The target was a bacterial DUF5678 domain-containing protein.

Target sequence: MEALQLQKYDEWLAEHLDELVTKYPGKVVAIHEDEVVIVSDHESEVYRQIRERGLEPMPLVFRVPREEDLQSILRSDS

Starting minibinder sequence: GEEEEEEERLYYQAYLWLKMAIRRMAKRVLKKAGIPPSKENIERVMMKIWRLEPPKIARAFKRFLRYFEEEEEEEEALQ

Here is the predicted structure of the unmutated complex.
């Protein structure tokens, strides 16, 4: 159950990475039923909104990387 | 308990960032080689990166994990 859900999220994120980095760099998002439903600077606020809205099943809460977070990750020097 | 769940959450976030970074690298490799960046080709190159660079991958994961640990501490301090 959880393993299958995580695998589905992995595939969704792989397909939408460029869109997320472009639209929401550095933001925390909640992904529910294949849609971004909450965006905030703070993870705690995202969880608060999930509780207030009664979202089920639990959305994936994910901090979107910035472009620079993804670049030069496997540098050979130093 | 809750400490283990929090640690798993931070690990999962760092893991997602690592996979995304490696995917970006794989796309760049394919573009430079003039090979279409199909899902199959991207995943094949990602597997090669995983195999050929284990120490660099471990360092990148630790850096991402530290980032999320620091973000957690900063949010708690700003309450």
């Amino acid at each position: 159950m959880e393993a299958l859900q995580l695998q589905k999220y992995d595939e969704w994120l792989a397909e939408h990475l460029d869109e997320l980095v472009t639209k929401y760099p550095g933001k925390v998002v909640a992904i529910h039923e294949d849609e971004v439903v909450i965006v905030s600077d703070h993870e705690s606020e995202v969880y608060r909104q999930i509780r207030e809205r009664g979202l089920e099943p639990m959305p994936l809460v994910f901090r979107v990387p910035r472009e620079e977070d993804l670049q030069s990750i496997l540098r050979s020097d130093s | 308990g809750e400490e283990e769940e929090e640690e798993e959450r931070l690990y999962y976030q760092a893991y997602l960032w690592l996979k995304m970074a490696i995917r970006r690298m794989a796309k760049r490799v394919l573009k430079k080689a003039g090979i279409p960046p199909s899902k199959e080709n991207i995943e094949r190159v990602m597997m090669k990166i995983w195999r050929l660079e284990p120490p660099k991958i471990a360092r990148a994961f630790k850096r991402f994990l530290r980032y999320f640990e620091e973000e957690e501490e900063e949010e708690e301090a700003l309450q």

Every structure and every effect on binding described here was computed, not measured.

## Round 1: positions 13, 21 and 25

Introduced into the binder, glutamine 13 to glutamate, alanine 21 to tyrosine and methionine 25 to glutamate lowered the predicted affinity, so the starting sequence remained the working design. Gln13 had hydrogen-bonded to the target backbone at Val61 and Arg63. Glutamate lost those bonds and sat near the target's Glu43, a likely repulsion. Tyr21 added contact with target Leu74, which position 25 still touched.

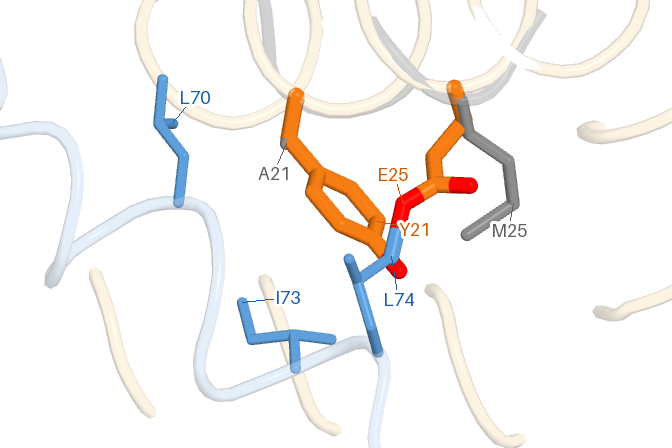
Alanine 21 to tyrosine and methionine 25 to glutamate, with old side chains gray, new ones orange, and target Leu70, Ile73 and Leu74 blue. Each close-up shows one of several predicted models, with close polar atoms joined by dashes; the text follows the consensus of the predictions, so the two can differ.

## Round 2: position 20

With methionine 20 changed to glutamine, the modelled interaction was reinforced, and the replacement was kept. Methionine had rested against target Leu13, Leu17, Phe62 and Pro65. Glutamine retained both leucines and hydrogen-bonded to the side chain and backbone of target Asp10. An amide probably suited this boundary between nonpolar and polar surface.

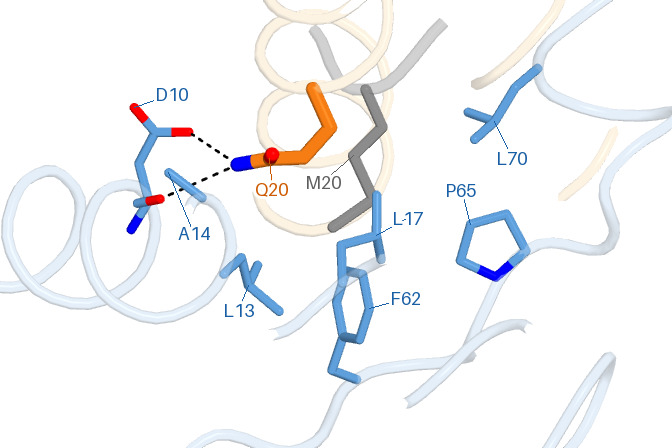
Methionine 20 to glutamine, among target Asp10, Leu13, Leu17 and Phe62.

## Round 3: positions 8, 24, 63 and 75

Carrying glutamate 8 to tryptophan, arginine 24 to lysine, arginine 63 to isoleucine and glutamate 75 to tyrosine, the binder was predicted to bind far worse than the working design. Lys24 preserved the salt bridges to target Asp18 and Glu67, so the trouble probably lay elsewhere. Positions 8, 63 and 75 lost hydrogen bonds to the target backbone at Met1, Ser72 and Glu43, respectively. Ile63 found some packing, but neither aromatic side chain gained a steady partner.

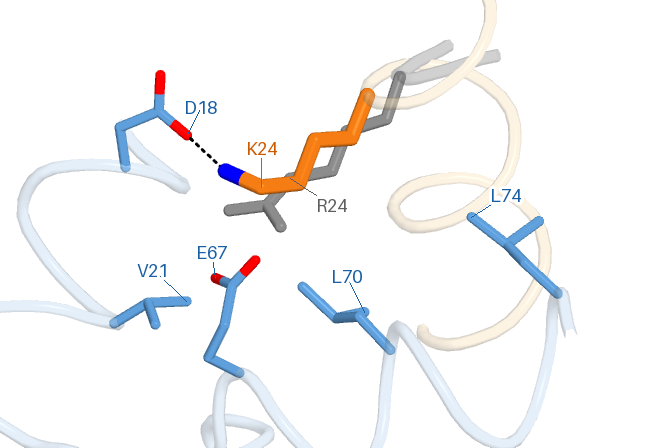
Arginine 24 to lysine, beside target Asp18, Glu67 and Leu70.

## Round 4: positions 9, 19 and 39

The variant with arginine 9 to valine, lysine 19 to arginine and lysine 39 to glutamate was dropped for much weaker predicted binding. Valine gave up a salt bridge to target Glu43 and packing against target Tyr47. Arg19 still paired with target Asp10, and position 39 had hardly been engaged. The binder also shifted on the target, making the loss hard to assign.

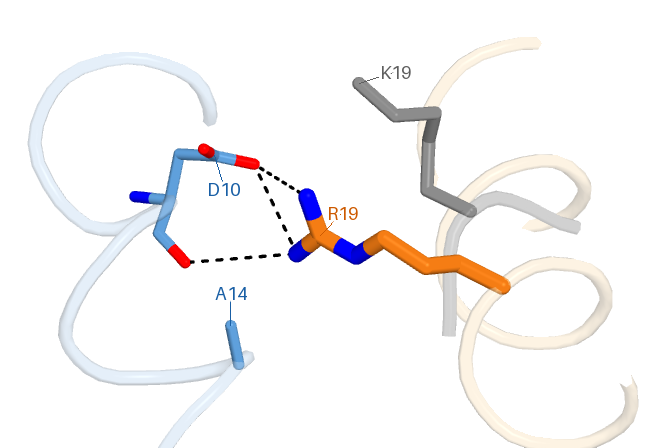
Lysine 19 to arginine, near target Asp10 and Ala14.

## Round 5: positions 25 and 63

Together, methionine 25 to tryptophan and arginine 63 to threonine severely compromised the computed affinity. For all its bulk, tryptophan reached only target Leu74, as methionine had. The short threonine leaned on target Asp69 but lost arginine's hydrogen bond to the backbone of target Ser72. Farther away, the binder's Arg9 lost its salt bridge, suggesting a disturbance beyond the replaced sites.

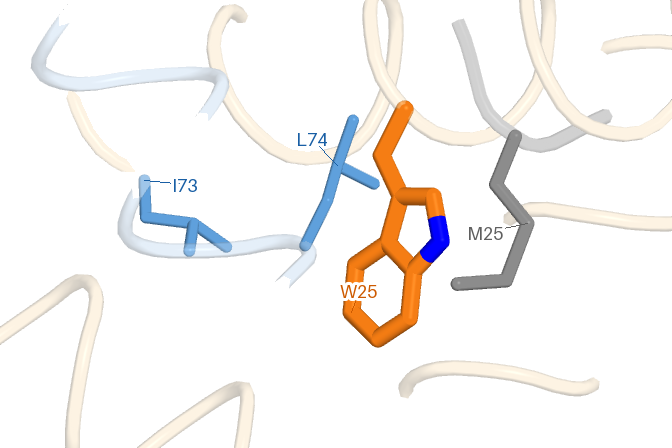
Methionine 25 to tryptophan, beside target Ile73 and Leu74.

## Round 6: positions 8, 9, 19 and 23

With glutamate 8 to glycine, arginine 9 to lysine, lysine 19 to leucine and arginine 23 to tyrosine, the predicted interaction was badly undermined. The binder could not be placed reliably, so its new contacts were unknown. Lys19 and Arg23 had both formed salt bridges with target Asp10, and removing both charges was a plausible cause. Glycine may also have loosened the first helix.

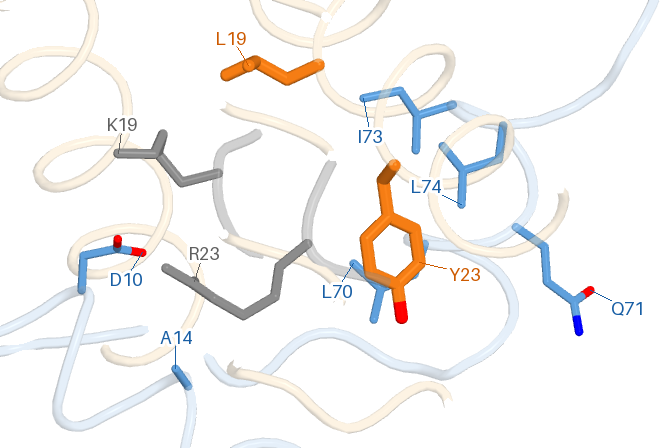
Arginine 23 to tyrosine and lysine 19 to leucine, laid onto the earlier design's pose, with target residues including Asp10 and Ala14.

## Round 7: positions 12, 16 and 19

Bearing tyrosine 12 to phenylalanine, leucine 16 to alanine and lysine 19 to methionine, the binder fell far below the working design in modelled binding. Leu16 had nestled among target Leu6, Tyr9, Asp10, Leu13, Leu60 and Phe62. Alanine reached only Phe62, probably leaving this largely hydrophobic patch underfilled. Phe12 lacked the hydroxyl to bond with the backbone of target Val61, and Met19 lacked the charge to pair with target Asp10.

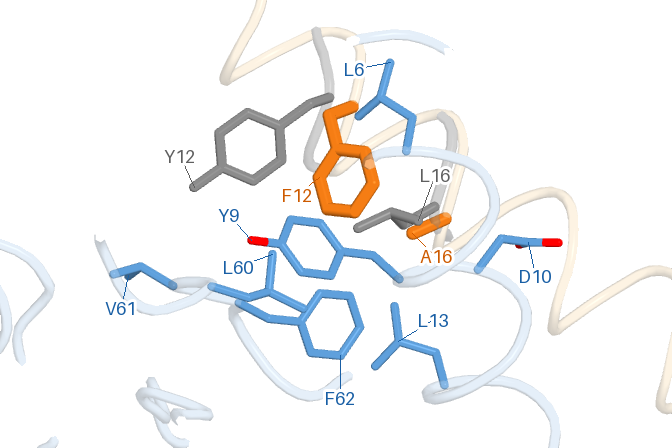
Tyrosine 12 to phenylalanine and leucine 16 to alanine, among target Leu6, Leu13, Leu60, Val61 and Phe62.

## Round 8: positions 16, 39, 63 and 75

The variant combining leucine 16 to methionine, lysine 39 to tyrosine, arginine 63 to glutamine and glutamate 75 to arginine was predicted to bind worse and was set aside. Met16 held only target Leu60 and Phe62, suggesting that branched leucine fitted the patch better. Gln63 and Arg75 lost their predecessors' hydrogen bonds to the target backbone, and new packing of Tyr39 against target Glu11 did not compensate.

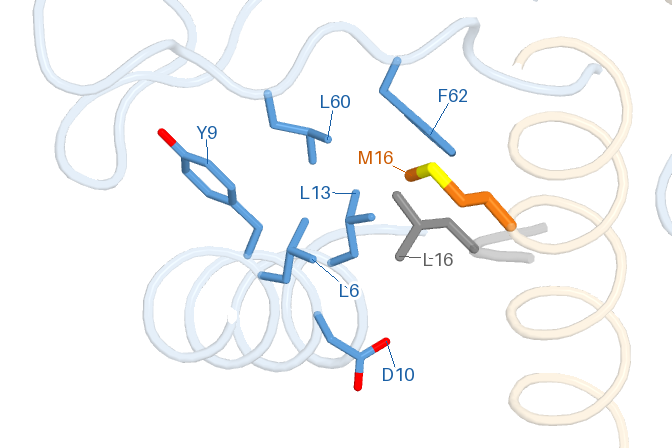
Leucine 16 to methionine, among target Leu6, Tyr9, Leu13, Leu60 and Phe62.

## Round 9: positions 64 and 67

Introduced into the third helix, phenylalanine 64 to leucine and tyrosine 67 to lysine improved the predicted affinity, and both were carried forward. Leucine maintained the contact with target Ile73. Lysine gave up tyrosine's packing against target Arg63 and only grazed target Asp69, though its charge may have suited that acid. The binder's Gln13 also recovered contacts with target Val61 and Phe62, so the benefit may have been indirect.

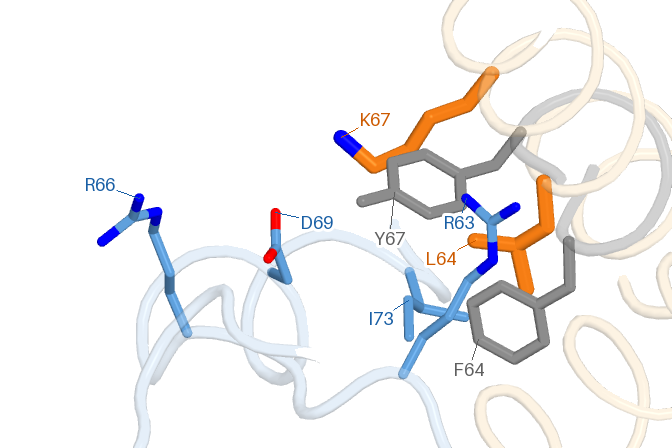
Phenylalanine 64 to leucine and tyrosine 67 to lysine, near target Arg63, Asp69 and Ile73.

## Round 10: positions 10, 12, 25 and 71

Through leucine 10 to valine, tyrosine 12 to glutamine, methionine 25 to glutamate and glutamate 71 to valine, the computed interaction was strengthened, and all four were retained. Gln12 lay against target Leu6 and Tyr9, which also gained contacts from the binder's Tyr15 and Leu16, respectively. This closer fit perhaps outweighed the loss of Glu71's salt bridge to target Arg63. Glu25 stayed on target Leu74, while Val10 made no lasting contact.

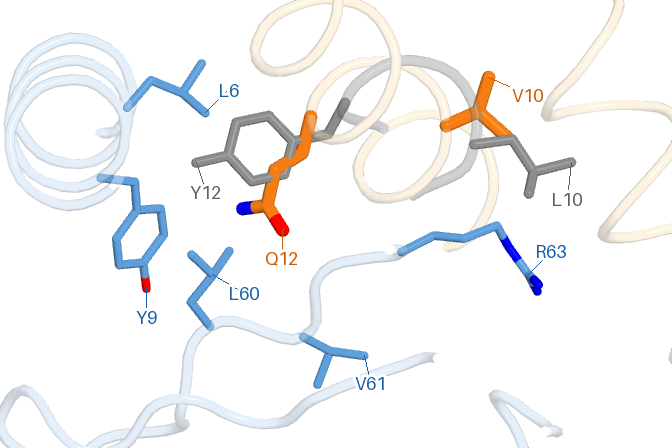
Tyrosine 12 to glutamine and leucine 10 to valine, with target Leu6, Tyr9, Leu60 and Arg63.

## Round 11: positions 1, 28 and 55

Carrying glycine 1 to serine, arginine 28 to glutamate and proline 55 to glutamate, the binder improved in predicted binding and became the working design. None of these positions engaged the target steadily, before or after, so the contacts did not explain the gain. Removing a proline may have steadied the third helix.

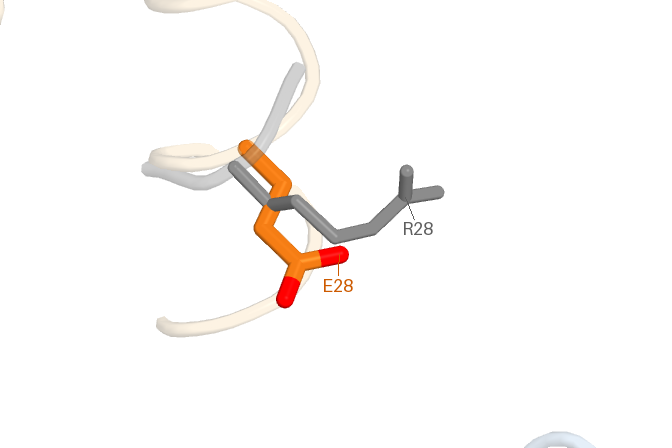
Arginine 28 to glutamate, with no target residue near enough to draw.

## Round 12: position 79

The glutamine 79 to alanine variant brought no real gain or loss in predicted binding and was not adopted. It removed a hydrogen bond to target Ser44. At the very end of the binder, where chains tend to fray, that bond was presumably worth little.

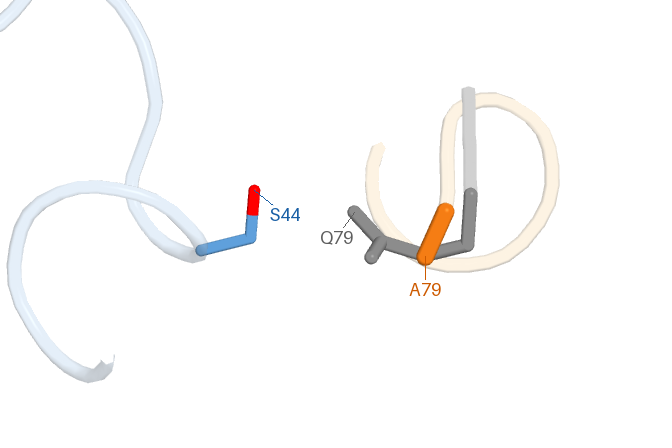
Glutamine 79 to alanine, beside target Ser44.

## Round 13: position 57

Placed in the third helix, isoleucine 57 to valine left the computed affinity about the same, and the working design stood. Isoleucine had only brushed target Leu74, so a shorter side chain apparently had little to lose.

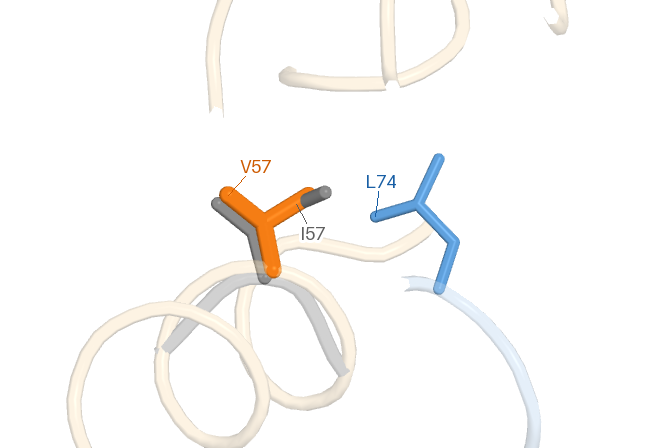
Isoleucine 57 to valine, near target Leu74.

## Round 14: positions 12, 20, 55 and 67

With glutamine 12 to phenylalanine, glutamine 20 to methionine, glutamate 55 to proline and lysine 67 to tyrosine, the modelled interaction was weakened. The last three restored starting residues. Phe12 found nonpolar partners in target Met1, Leu6 and Leu60, while Pro55 and Tyr67 found none. Met20 regained target Phe62 but forfeited the hydrogen bonds to target Asp10. That agreed with round 2, although position 20 was not isolated here.

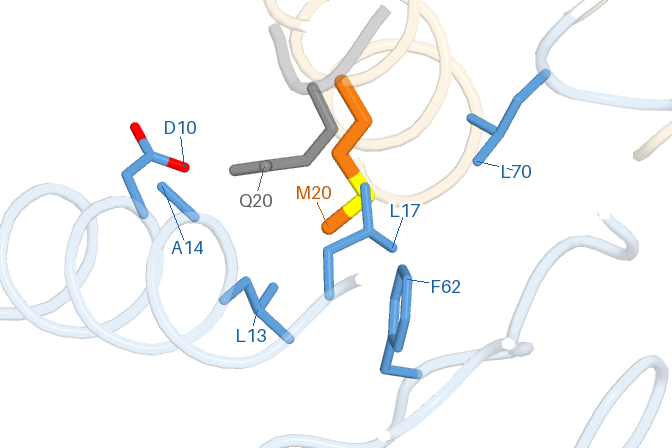
Glutamine 20 to methionine, among target Asp10, Leu13, Leu17 and Phe62.

## Round 15: position 17

Bearing tryptophan 17 to proline, the binder was greatly impaired in predicted binding, and no trustworthy placement emerged. Trp17 had spanned target Phe62, Arg63, Pro65, Asp69 and Ile73 and hydrogen-bonded to the backbone of that arginine. Proline removed the broad indole ring and probably also distorted the first helix, since it has no backbone NH to donate. The two effects could not be separated.

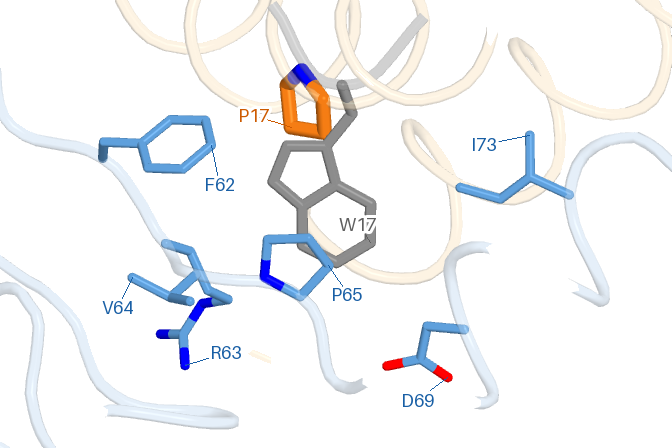
Tryptophan 17 to proline, beside target Phe62, Arg63, Pro65, Asp69 and Ile73.

## Round 16: positions 25, 60, 63 and 75

The variant with glutamate 25 to methionine, alanine 60 to leucine, arginine 63 to threonine and glutamate 75 to asparagine was discarded, its expected binding far worse. Positions 25 and 60 kept their partners. The binder's Arg63 had reached target Ile73, Ser76 and Asp77, and its Glu75 had engaged target His42, Glu43, Ser44 and Arg63. The shorter, neutral replacements lost all of this, including a salt bridge each, which seemed the likeliest cause.

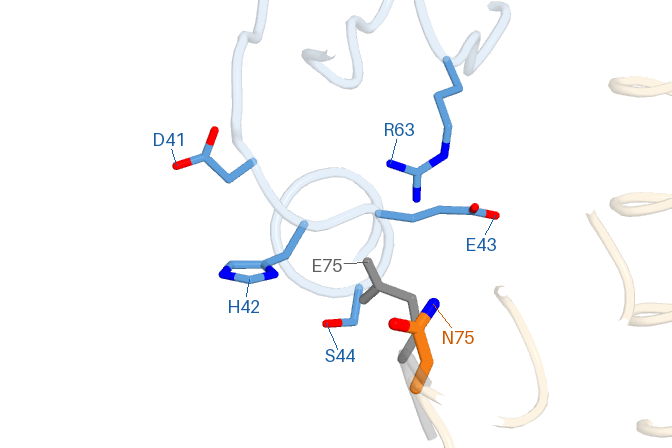
Glutamate 75 to asparagine, near target His42, Glu43, Ser44 and Arg63.

## Round 17: positions 9 and 79

Introduced together, arginine 9 to isoleucine and glutamine 79 to asparagine roughly conserved the predicted affinity, and neither was kept. Their respective contacts with target Tyr47 and Ser44 faded to light touches. Arg9 no longer had its salt bridge to target Glu43 by this stage, which may explain the tolerance.

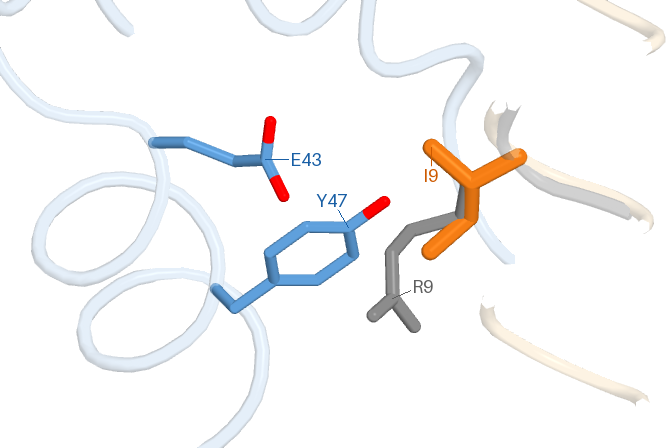
Arginine 9 to isoleucine, near target Glu43 and Tyr47.

## What the predictions favored

The best design came from round 11, combined the replacements of rounds 2, 9, 10 and 11, and was predicted to bind far better than the start.

Final sequence: SEEEEEEERVYQQAYLWLKQAIRREAKEVLKKAGIPPSKENIERVMMKIWRLEPEKIARAFKRLLRKFEEVEEEEEALQ

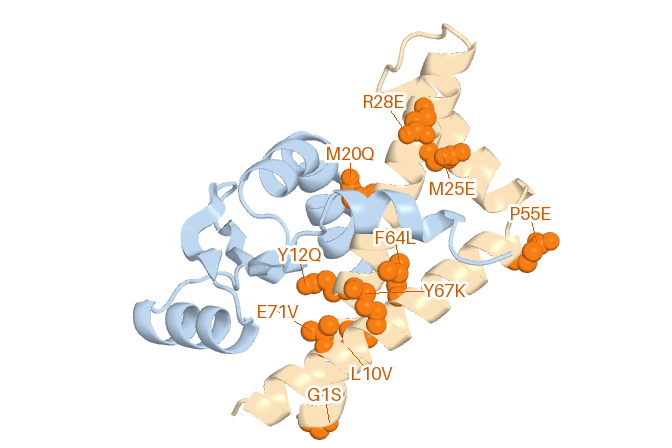
The final complex, with the target pale blue, the binder pale orange and side chains that differ from the start as orange spheres.

The predictions favored an interface built on the binder's first helix: a large aromatic at 17, a branched leucine at 16 against target Leu13 and Phe62, and a neutral amide at 13 bonding to the target strand. Glutamine at 20, which reached target Asp10, was the only gain traced to a single replacement. Positive side chains at binder positions 19, 23 and 24 matched target Asp10, Asp18 and Glu67.

On the third helix, the favored design set Ala60 and Leu64 against target Ile73 and kept long, charged side chains in its own Arg63 and Glu75. Every variant that replaced binder position 16, 19, 63 or 75 was predicted to bind worse, though always alongside other changes. Positions 57 and 79 tolerated smaller residues. The predictions argued against proline at 17 and, less directly, against an acid at 13, a small residue at 16, and stripping target Asp10 of its polar partners.